# A nanobody against Roseimicrobium thioredoxin

The target is thioredoxin from Roseimicrobium: MITITDANFEAEVSDSSLPVIVDVWGDHCGSCRAMEPVLKQIATEREGQLKLCKLNLYDAPATGLRFNIRALPTFLFFKEGELVGRHSGTISKDGLLRVGGLL

The starting nanobody, numbered sequentially rather than by an antibody scheme: QVQLVESGGGSVQAGGSLRLSCAASGTISRFEFMGWFRQAPGKEREGVAALRVSTGSTYYADSVKGRFTVSLDNAKNTVYLQMNSLKPEDTALYYCAAMDKVFSDSDQYVLYSYWGQGTQVTVSA

Co-folded model of the target and the binder:
């Protein structure tokens, strides 16, 4: 999974030719850690079809404001640089993919 | 228990300026960020500006960059929002908020858990 910062968001997310899932997380977030196995499974099953990114909110506060991040974890879904879906909190693998229109 | 109280809202013509204040009733060193959010009628509450308490670093939504400035007076436990070059689109109820350094364990972490009552800003064309 690719690490996103305020500096590389355009290059990794906005300019991506693949659909992008951005996992917005924080250091002391247990529910963020609980989602890691789900994201690893998606990365394996959808290799070459999806781009999975992680963004630590504490290290990217400008991006956090830009997307109005008010809770962790938050998942943002991009297609062709456009935000097409979002979800906050834990969720099943299929639920997460459904929010993104990726089932 | 920290309480946040906003003041400084009002009515102004487009192009004008206002300065919002947010007084905190307790120590603010426990917070990672303090900042400003706004909610226009019929819209979601959105982030406007934030300040990292430990460093004073500031962060802004794209819609307000270059026009708004957030700042902190540690001696007064007060966060300010200087709003210049105001537009009708800035009309909203403005809230001060604070993010604790420490999260509770749950299936979803709420980032900003301390909120003021809000102060109205109205910008006429």

All structures and binding effects here are computed, not measured, and could be mistaken.

## CDR3 and the target's loops

Q: Does F103N/V110I/Y112N leave the nanobody's binding intact?

A: No, predicted binding is severely impaired, and the starting design remains the incumbent. F103 lay against target L72, V110 brushed target R70 and A71, and Y112 had no stable contact. The mutant cannot be placed reliably on the target. Losing aromatic rings may matter, but no single mutation can be blamed.

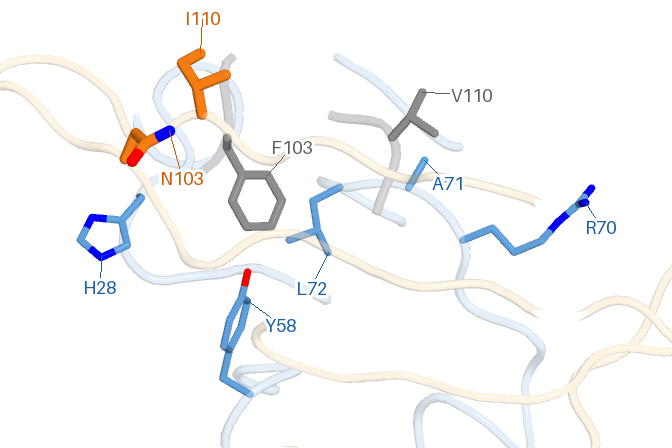
F103N and V110I laid onto the earlier design's pose near target H28, R70, A71 and L72, with old side chains gray, new ones orange and target residues blue. Each close-up shows one of several predicted models, with close polar atoms joined by dashes; the text counts only contacts that most of the models share.

Q: Should we expect D107G to leave binding intact, or change it?

A: Leave it intact, by the prediction, so the incumbent stays. D107 only grazed target S31, while glycine forms a backbone hydrogen bond with target T90. The acidic side chain appears dispensable.

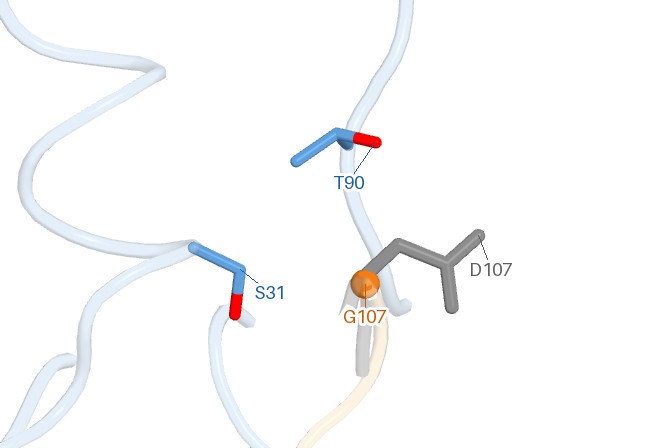
D107G with target S31 and T90.

## CDR2 and the helix at target P61

Q: Would Y59L outcompete the incumbent for the target?

A: No, it is predicted to lose. Tyrosine and leucine both rest on target P61 and A62, so the contacts alone do not explain it. A flat ring may fit against proline better than a branched chain does.

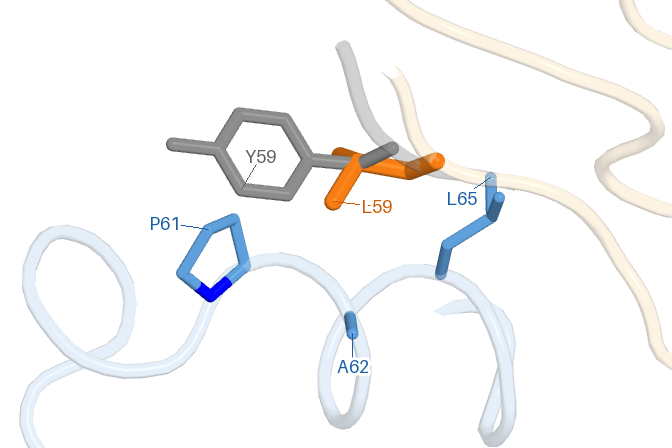
Y59L with target P61, A62 and L65.

## CDR1 and CDR3, from target Y58 to G89

Q: So if we introduce E32Y/K101Q/Q108L, does binding go down?

A: No, predicted binding goes up, and this mutant becomes the incumbent. Y32 lies against target Y58, as glutamate did, and Q101 gives up lysine's faint touch on that residue. Q108 skimmed target S31 and L72, whereas L108 settles against target A71, S88 and G89. Binder F103 also gains target H28. More nonpolar contact may help, though the credit belongs to the set.

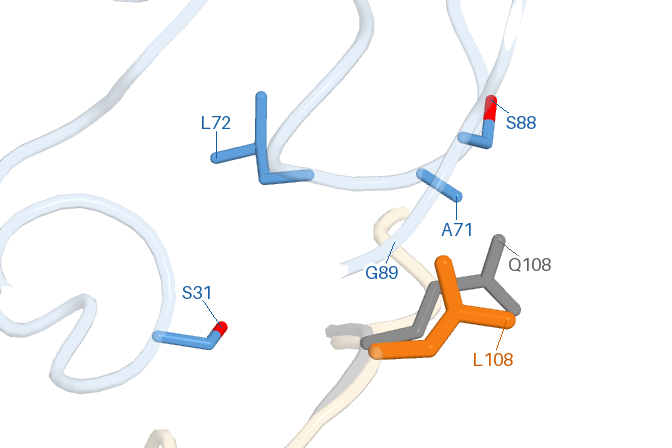
Q108L with target S31, A71, L72, S88 and G89.

Q: Does Y59L/F103D/L111Y leave binding intact?

A: No, the modelled loss is large, with no dependable pose. Y59L already fared poorly alone, and F103D puts a charge where a ring met target H28. L111 nestled among target L57, I69, R70, A71 and L72, with a backbone hydrogen bond to R70. Tyrosine may be too bulky there, but its effect is not isolated.

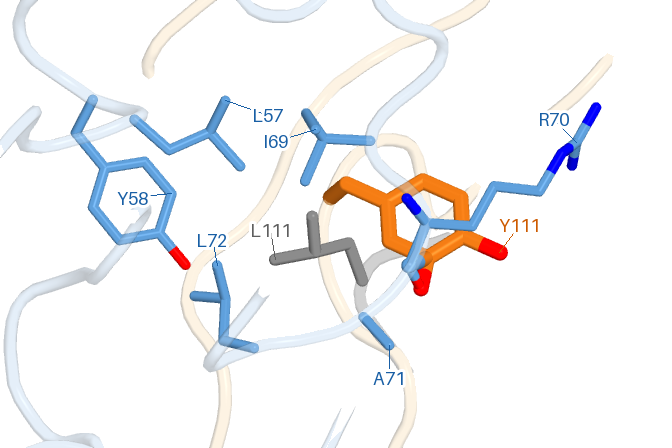
L111Y with target L57, Y58 and I69 through L72.

Q: Should we expect Y32R/L108T/V110M to change binding?

A: No, it is predicted to stay about level, and the incumbent stands. R32 keeps the contact with target Y58 and adds a salt bridge to target D27. T108 only skims the surface leucine covered, and M110, like valine, hardly reaches target R70 and A71. A gain and a loss may cancel, or each may matter little.

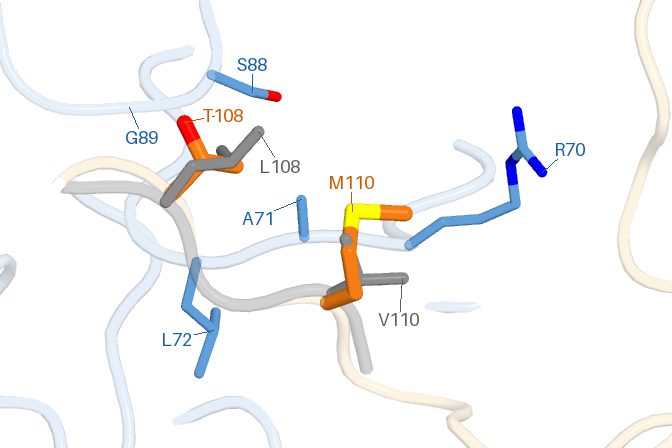
L108T and V110M with target R70, A71, L72, S88 and G89.

Q: Would L108T/Y109F/Y112R outcompete the incumbent?

A: No, it is expected to lose badly, and no convincing pose emerges. L108T was just tolerated in other company, which turns suspicion toward the tyrosines. Y109 held target L72 through packing and a backbone hydrogen bond, both of which phenylalanine could supply. Y112 lay at the edge of target R70, where another arginine might be repelled.

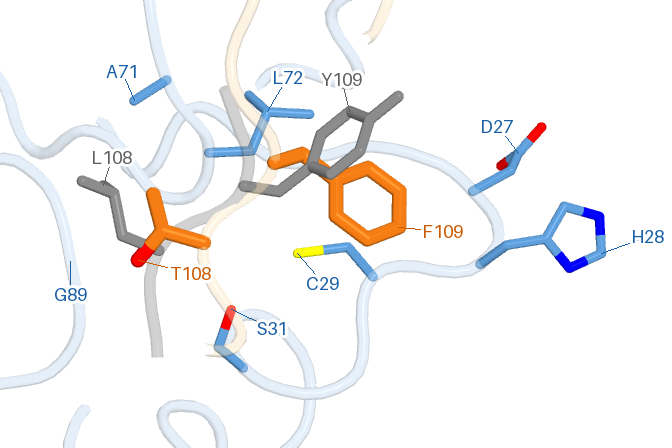
Y109F and L108T with target H28, C29, S31, A71, L72 and G89.

Q: If we introduce F33L/L108F/Y109F, does binding go down?

A: Yes, it drops in the prediction. L33 keeps target P61 but loses target Y58. F108 covers the same residues as leucine, and F109 retains target L72 while adding target H28 and C29. Binder Y32 gains a hydrogen bond to the target Y58 backbone.

Elsewhere, binder M99 loses target Y58, F103 loses target H28, and D107 loses the backbone bond to target T90 that it has in the incumbent. The new contacts apparently fail to pay for those given up.

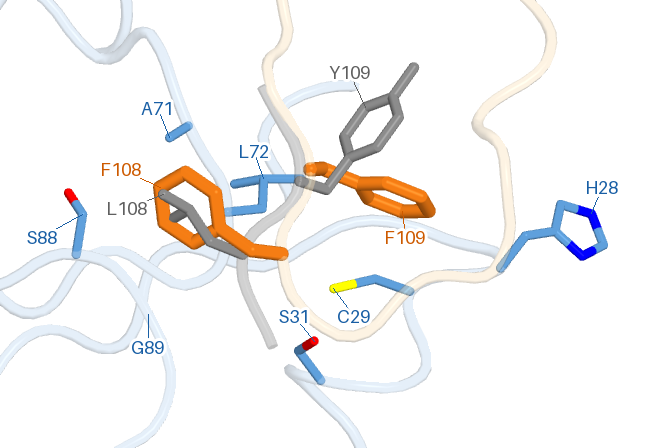
Y109F and L108F with target H28, C29, A71, L72, S88 and G89.

## CDR2 beside target L65 and P61

Q: Does A50V leave binding intact?

A: Yes, and it improves predicted binding, so it joins E32Y/K101Q/Q108L in the incumbent. Alanine already touched target L65, and valine's extra methyl groups probably fill that hydrophobic contact more snugly. Binder framework residue R45 also gains a hydrogen bond to the backbone at target R70.

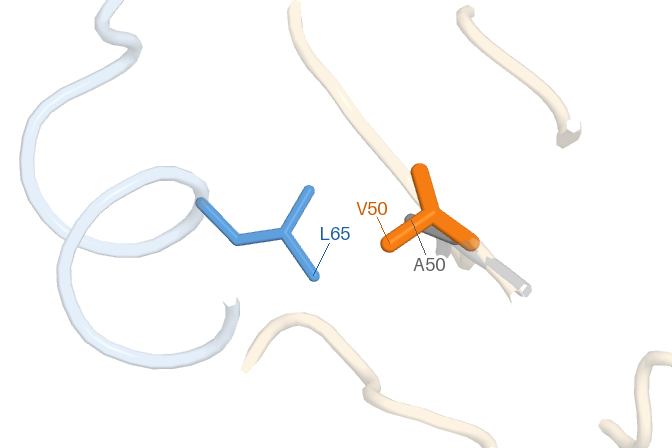
A50V with target L65.

Q: Should we expect Y59F to leave binding intact, or change it?

A: Leave it intact, as modelled, and the incumbent keeps tyrosine. Either ring sits on target P61, and binder W115 picks up a contact with target R70. Taken with Y59L, this suggests that the ring matters and the hydroxyl does not.

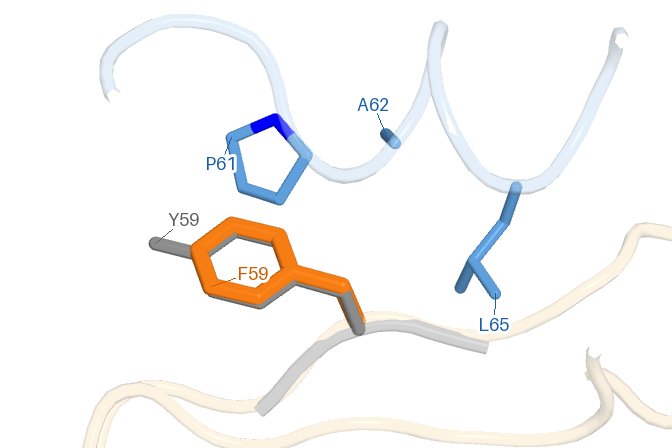
Y59F with target P61, A62 and L65.

## CDR3 at target S88, and CDR2 at target Y58

Q: Would Y59F/D107G/L108Q outcompete the incumbent?

A: Plausibly not; the prediction has them evenly matched, so nothing is carried forward. F59 stays on target P61, and G107 keeps the backbone bond to target T90, which needs no side chain. Q108 covers target A71 and S88 as leucine did, reaches target G89 and hydrogen-bonds to the S88 backbone. Restoring glutamine with no net cost cautions against crediting the earlier gain to Q108L alone.

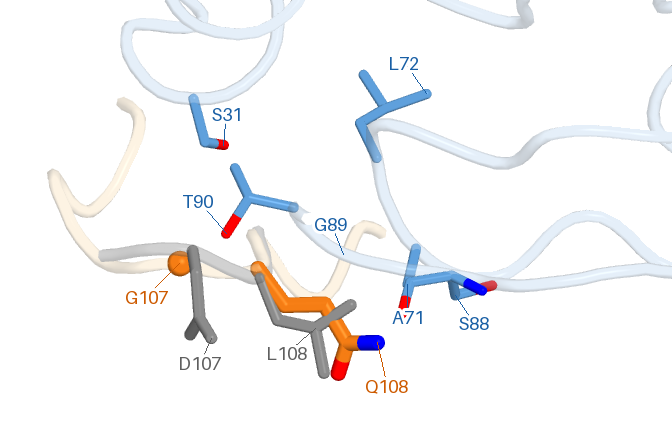
L108Q and D107G with target A71, S88, G89 and T90.

Q: So if we introduce R52H/S104T/L108W, does binding go down?

A: Yes, predicted binding falls steeply. R52 donated a hydrogen bond to the target Y58 backbone, while the shorter histidine finds no lasting partner. T104 loses serine's light touch on target H28 and G30, and W108 keeps target A71 but trades S88 for G89. Both the lost bond and tryptophan's bulk could contribute.

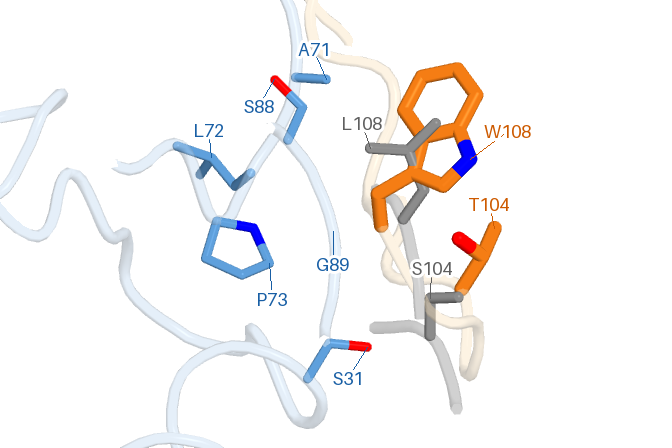
L108W and S104T with target S31, A71, L72, S88 and G89.

Q: Does R52Y alone leave binding intact?

A: No, it impairs predicted binding. Like histidine, tyrosine makes no steady contact, so the bond to target Y58 disappears, along with binder R45's backbone bond to target R70. Arginine's long, flexible chain seems to reach a backbone oxygen that these rings cannot.

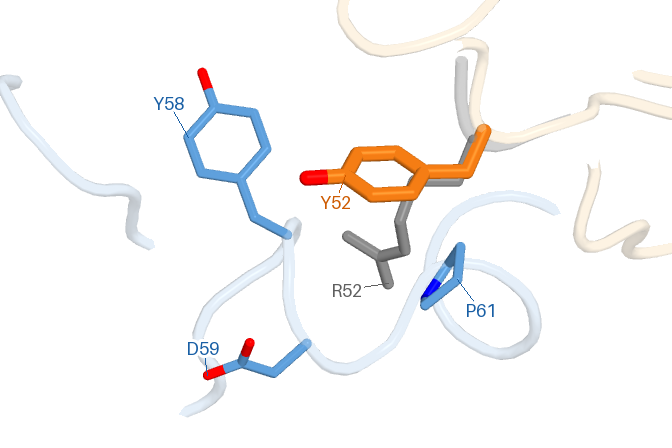
R52Y with target Y58, D59 and P61.

## CDR3 along target L72 and T90

Q: Should we expect D107N/Y109A/Y112D to leave binding intact, or change it?

A: Change it, much for the worse in the model. N107 adds hydrogen bonding to target T90, and D112 remains marginal to target R70. A109 keeps the backbone bond to target L72 but loses the ring's packing.

The nanobody shifts: its F37, V50 and R52 gain contact with target L65, P61 and Y58 respectively. Its R45 loses the bonds to target N68 and R70, though it also escapes R70's like charge. Extra hydrogen bonding at T90 does not rescue this arrangement.

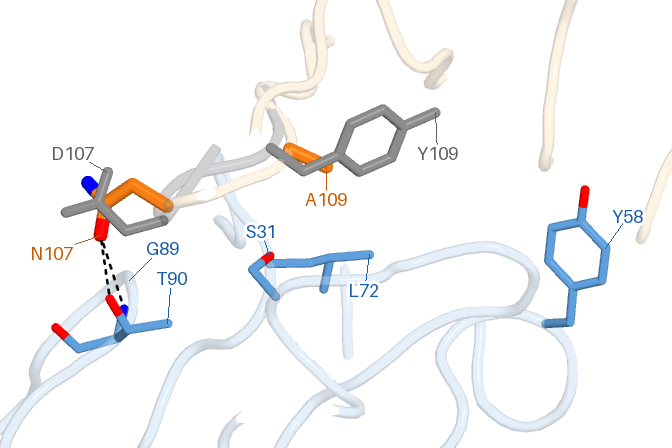
D107N and Y109A with target S31, L72, G89 and T90.

Q: Would L108T by itself outcompete the incumbent?

A: Plausibly not; their computed binding is about equal, and leucine stays. Threonine leaves target A71 and S88 and rests on target G89. This position evidently tolerates a smaller, more polar residue, which makes L108T an unlikely sole cause of the L108T/Y109F/Y112R result.

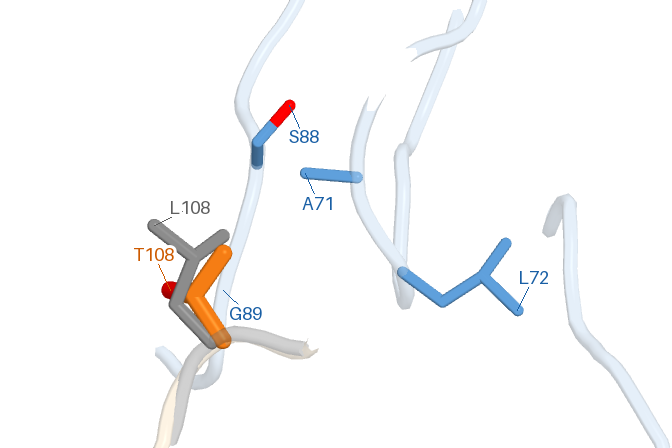
L108T with target A71, L72, S88 and G89.

## Target P61 and the loop at S31

Q: If we introduce Y59K, does binding go down?

A: Yes, it is predicted to drop. Lysine still lies on target P61 and also touches A62, while binder R45 loses its backbone bond to target R70. As with leucine, merely reaching the proline seems a poor substitute for covering it with a ring.

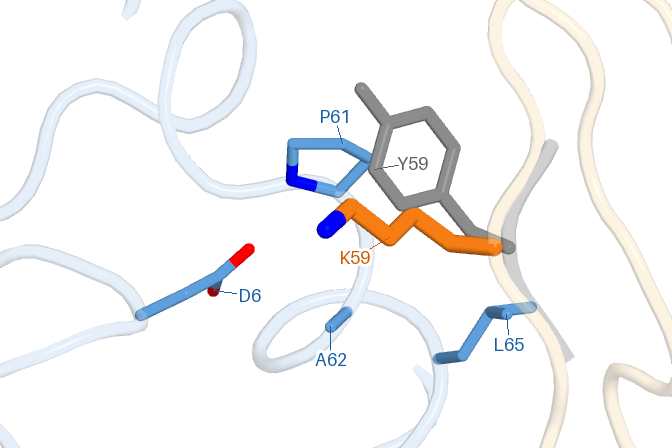
Y59K with target D6, P61, A62 and L65.

Q: Does S106E/L108V/Y112H leave binding intact?

A: No, predicted binding suffers greatly, and the pose is too uncertain to read. S106 made a backbone hydrogen bond with target S31, where glutamate might crowd the loop, and valine shortens the side chain that met target A71 and S88. Y112 is again replaced. Its slight contact with target R70 explains little, though it might support the shape of CDR3.

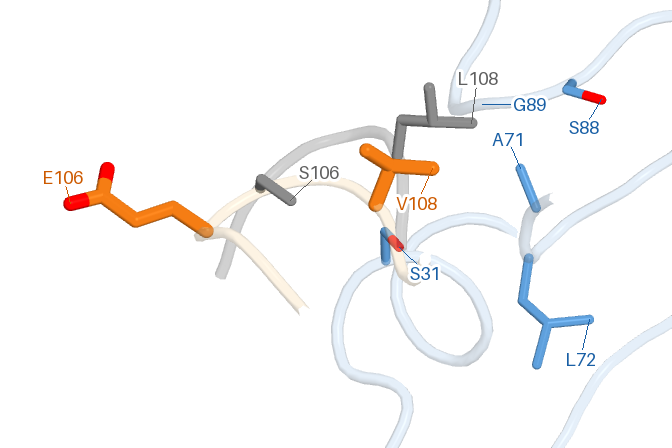
L108V and S106E with target S31, A71, L72, S88 and G89.

## What this target wants from a binder

The best design carries E32Y/A50V/K101Q/Q108L: QVQLVESGGGSVQAGGSLRLSCAASGTISRFYFMGWFRQAPGKEREGVAVLRVSTGSTYYADSVKGRFTVSLDNAKNTVYLQMNSLKPEDTALYYCAAMDQVFSDSDLYVLYSYWGQGTQVTVSA

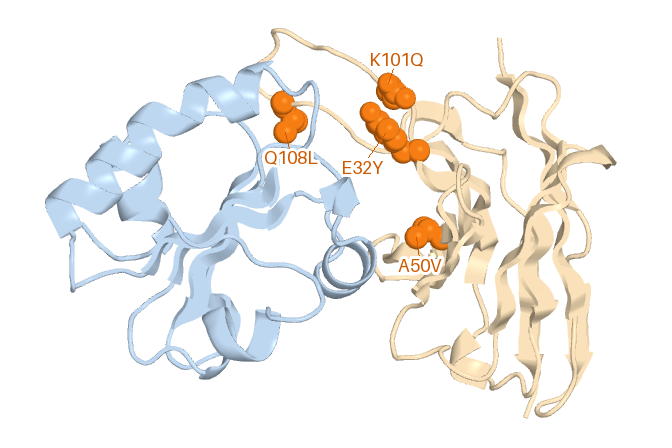
The whole final complex, with the target pale blue, the binder pale orange and side chains that differ from the start as orange spheres.

This design is predicted to bind far better than the start, with moderate confidence in its interface.

The predictions favor a CDR3 whose backbone pairs with the target's loops: binder L111 with target R70, Y109 with L72, and D107 with T90. They favor keeping leucine at 111 in the hollow by target L57 and I69, tyrosine at 109 against target L72, and phenylalanine at 103 against target H28, although none of these side chains was varied alone. Binder E44 and R45 add hydrogen bonds around target N68.

On the target's helical face, the predictions favor valine over alanine at binder position 50 for target L65, an aromatic ring at 59 for target P61, and arginine at 52 for the target Y58 backbone. Binder Y32, F33 and M99 also gather around Y58.

There is more freedom at binder position 107, which accepts glycine, and at 108, which accepts leucine, threonine or glutamine. The predictions argue against leucine or lysine at 59 and against trading R52 for a ring. They also urge caution at Y112: every mutant that replaced it fared far worse, though always with other mutations present.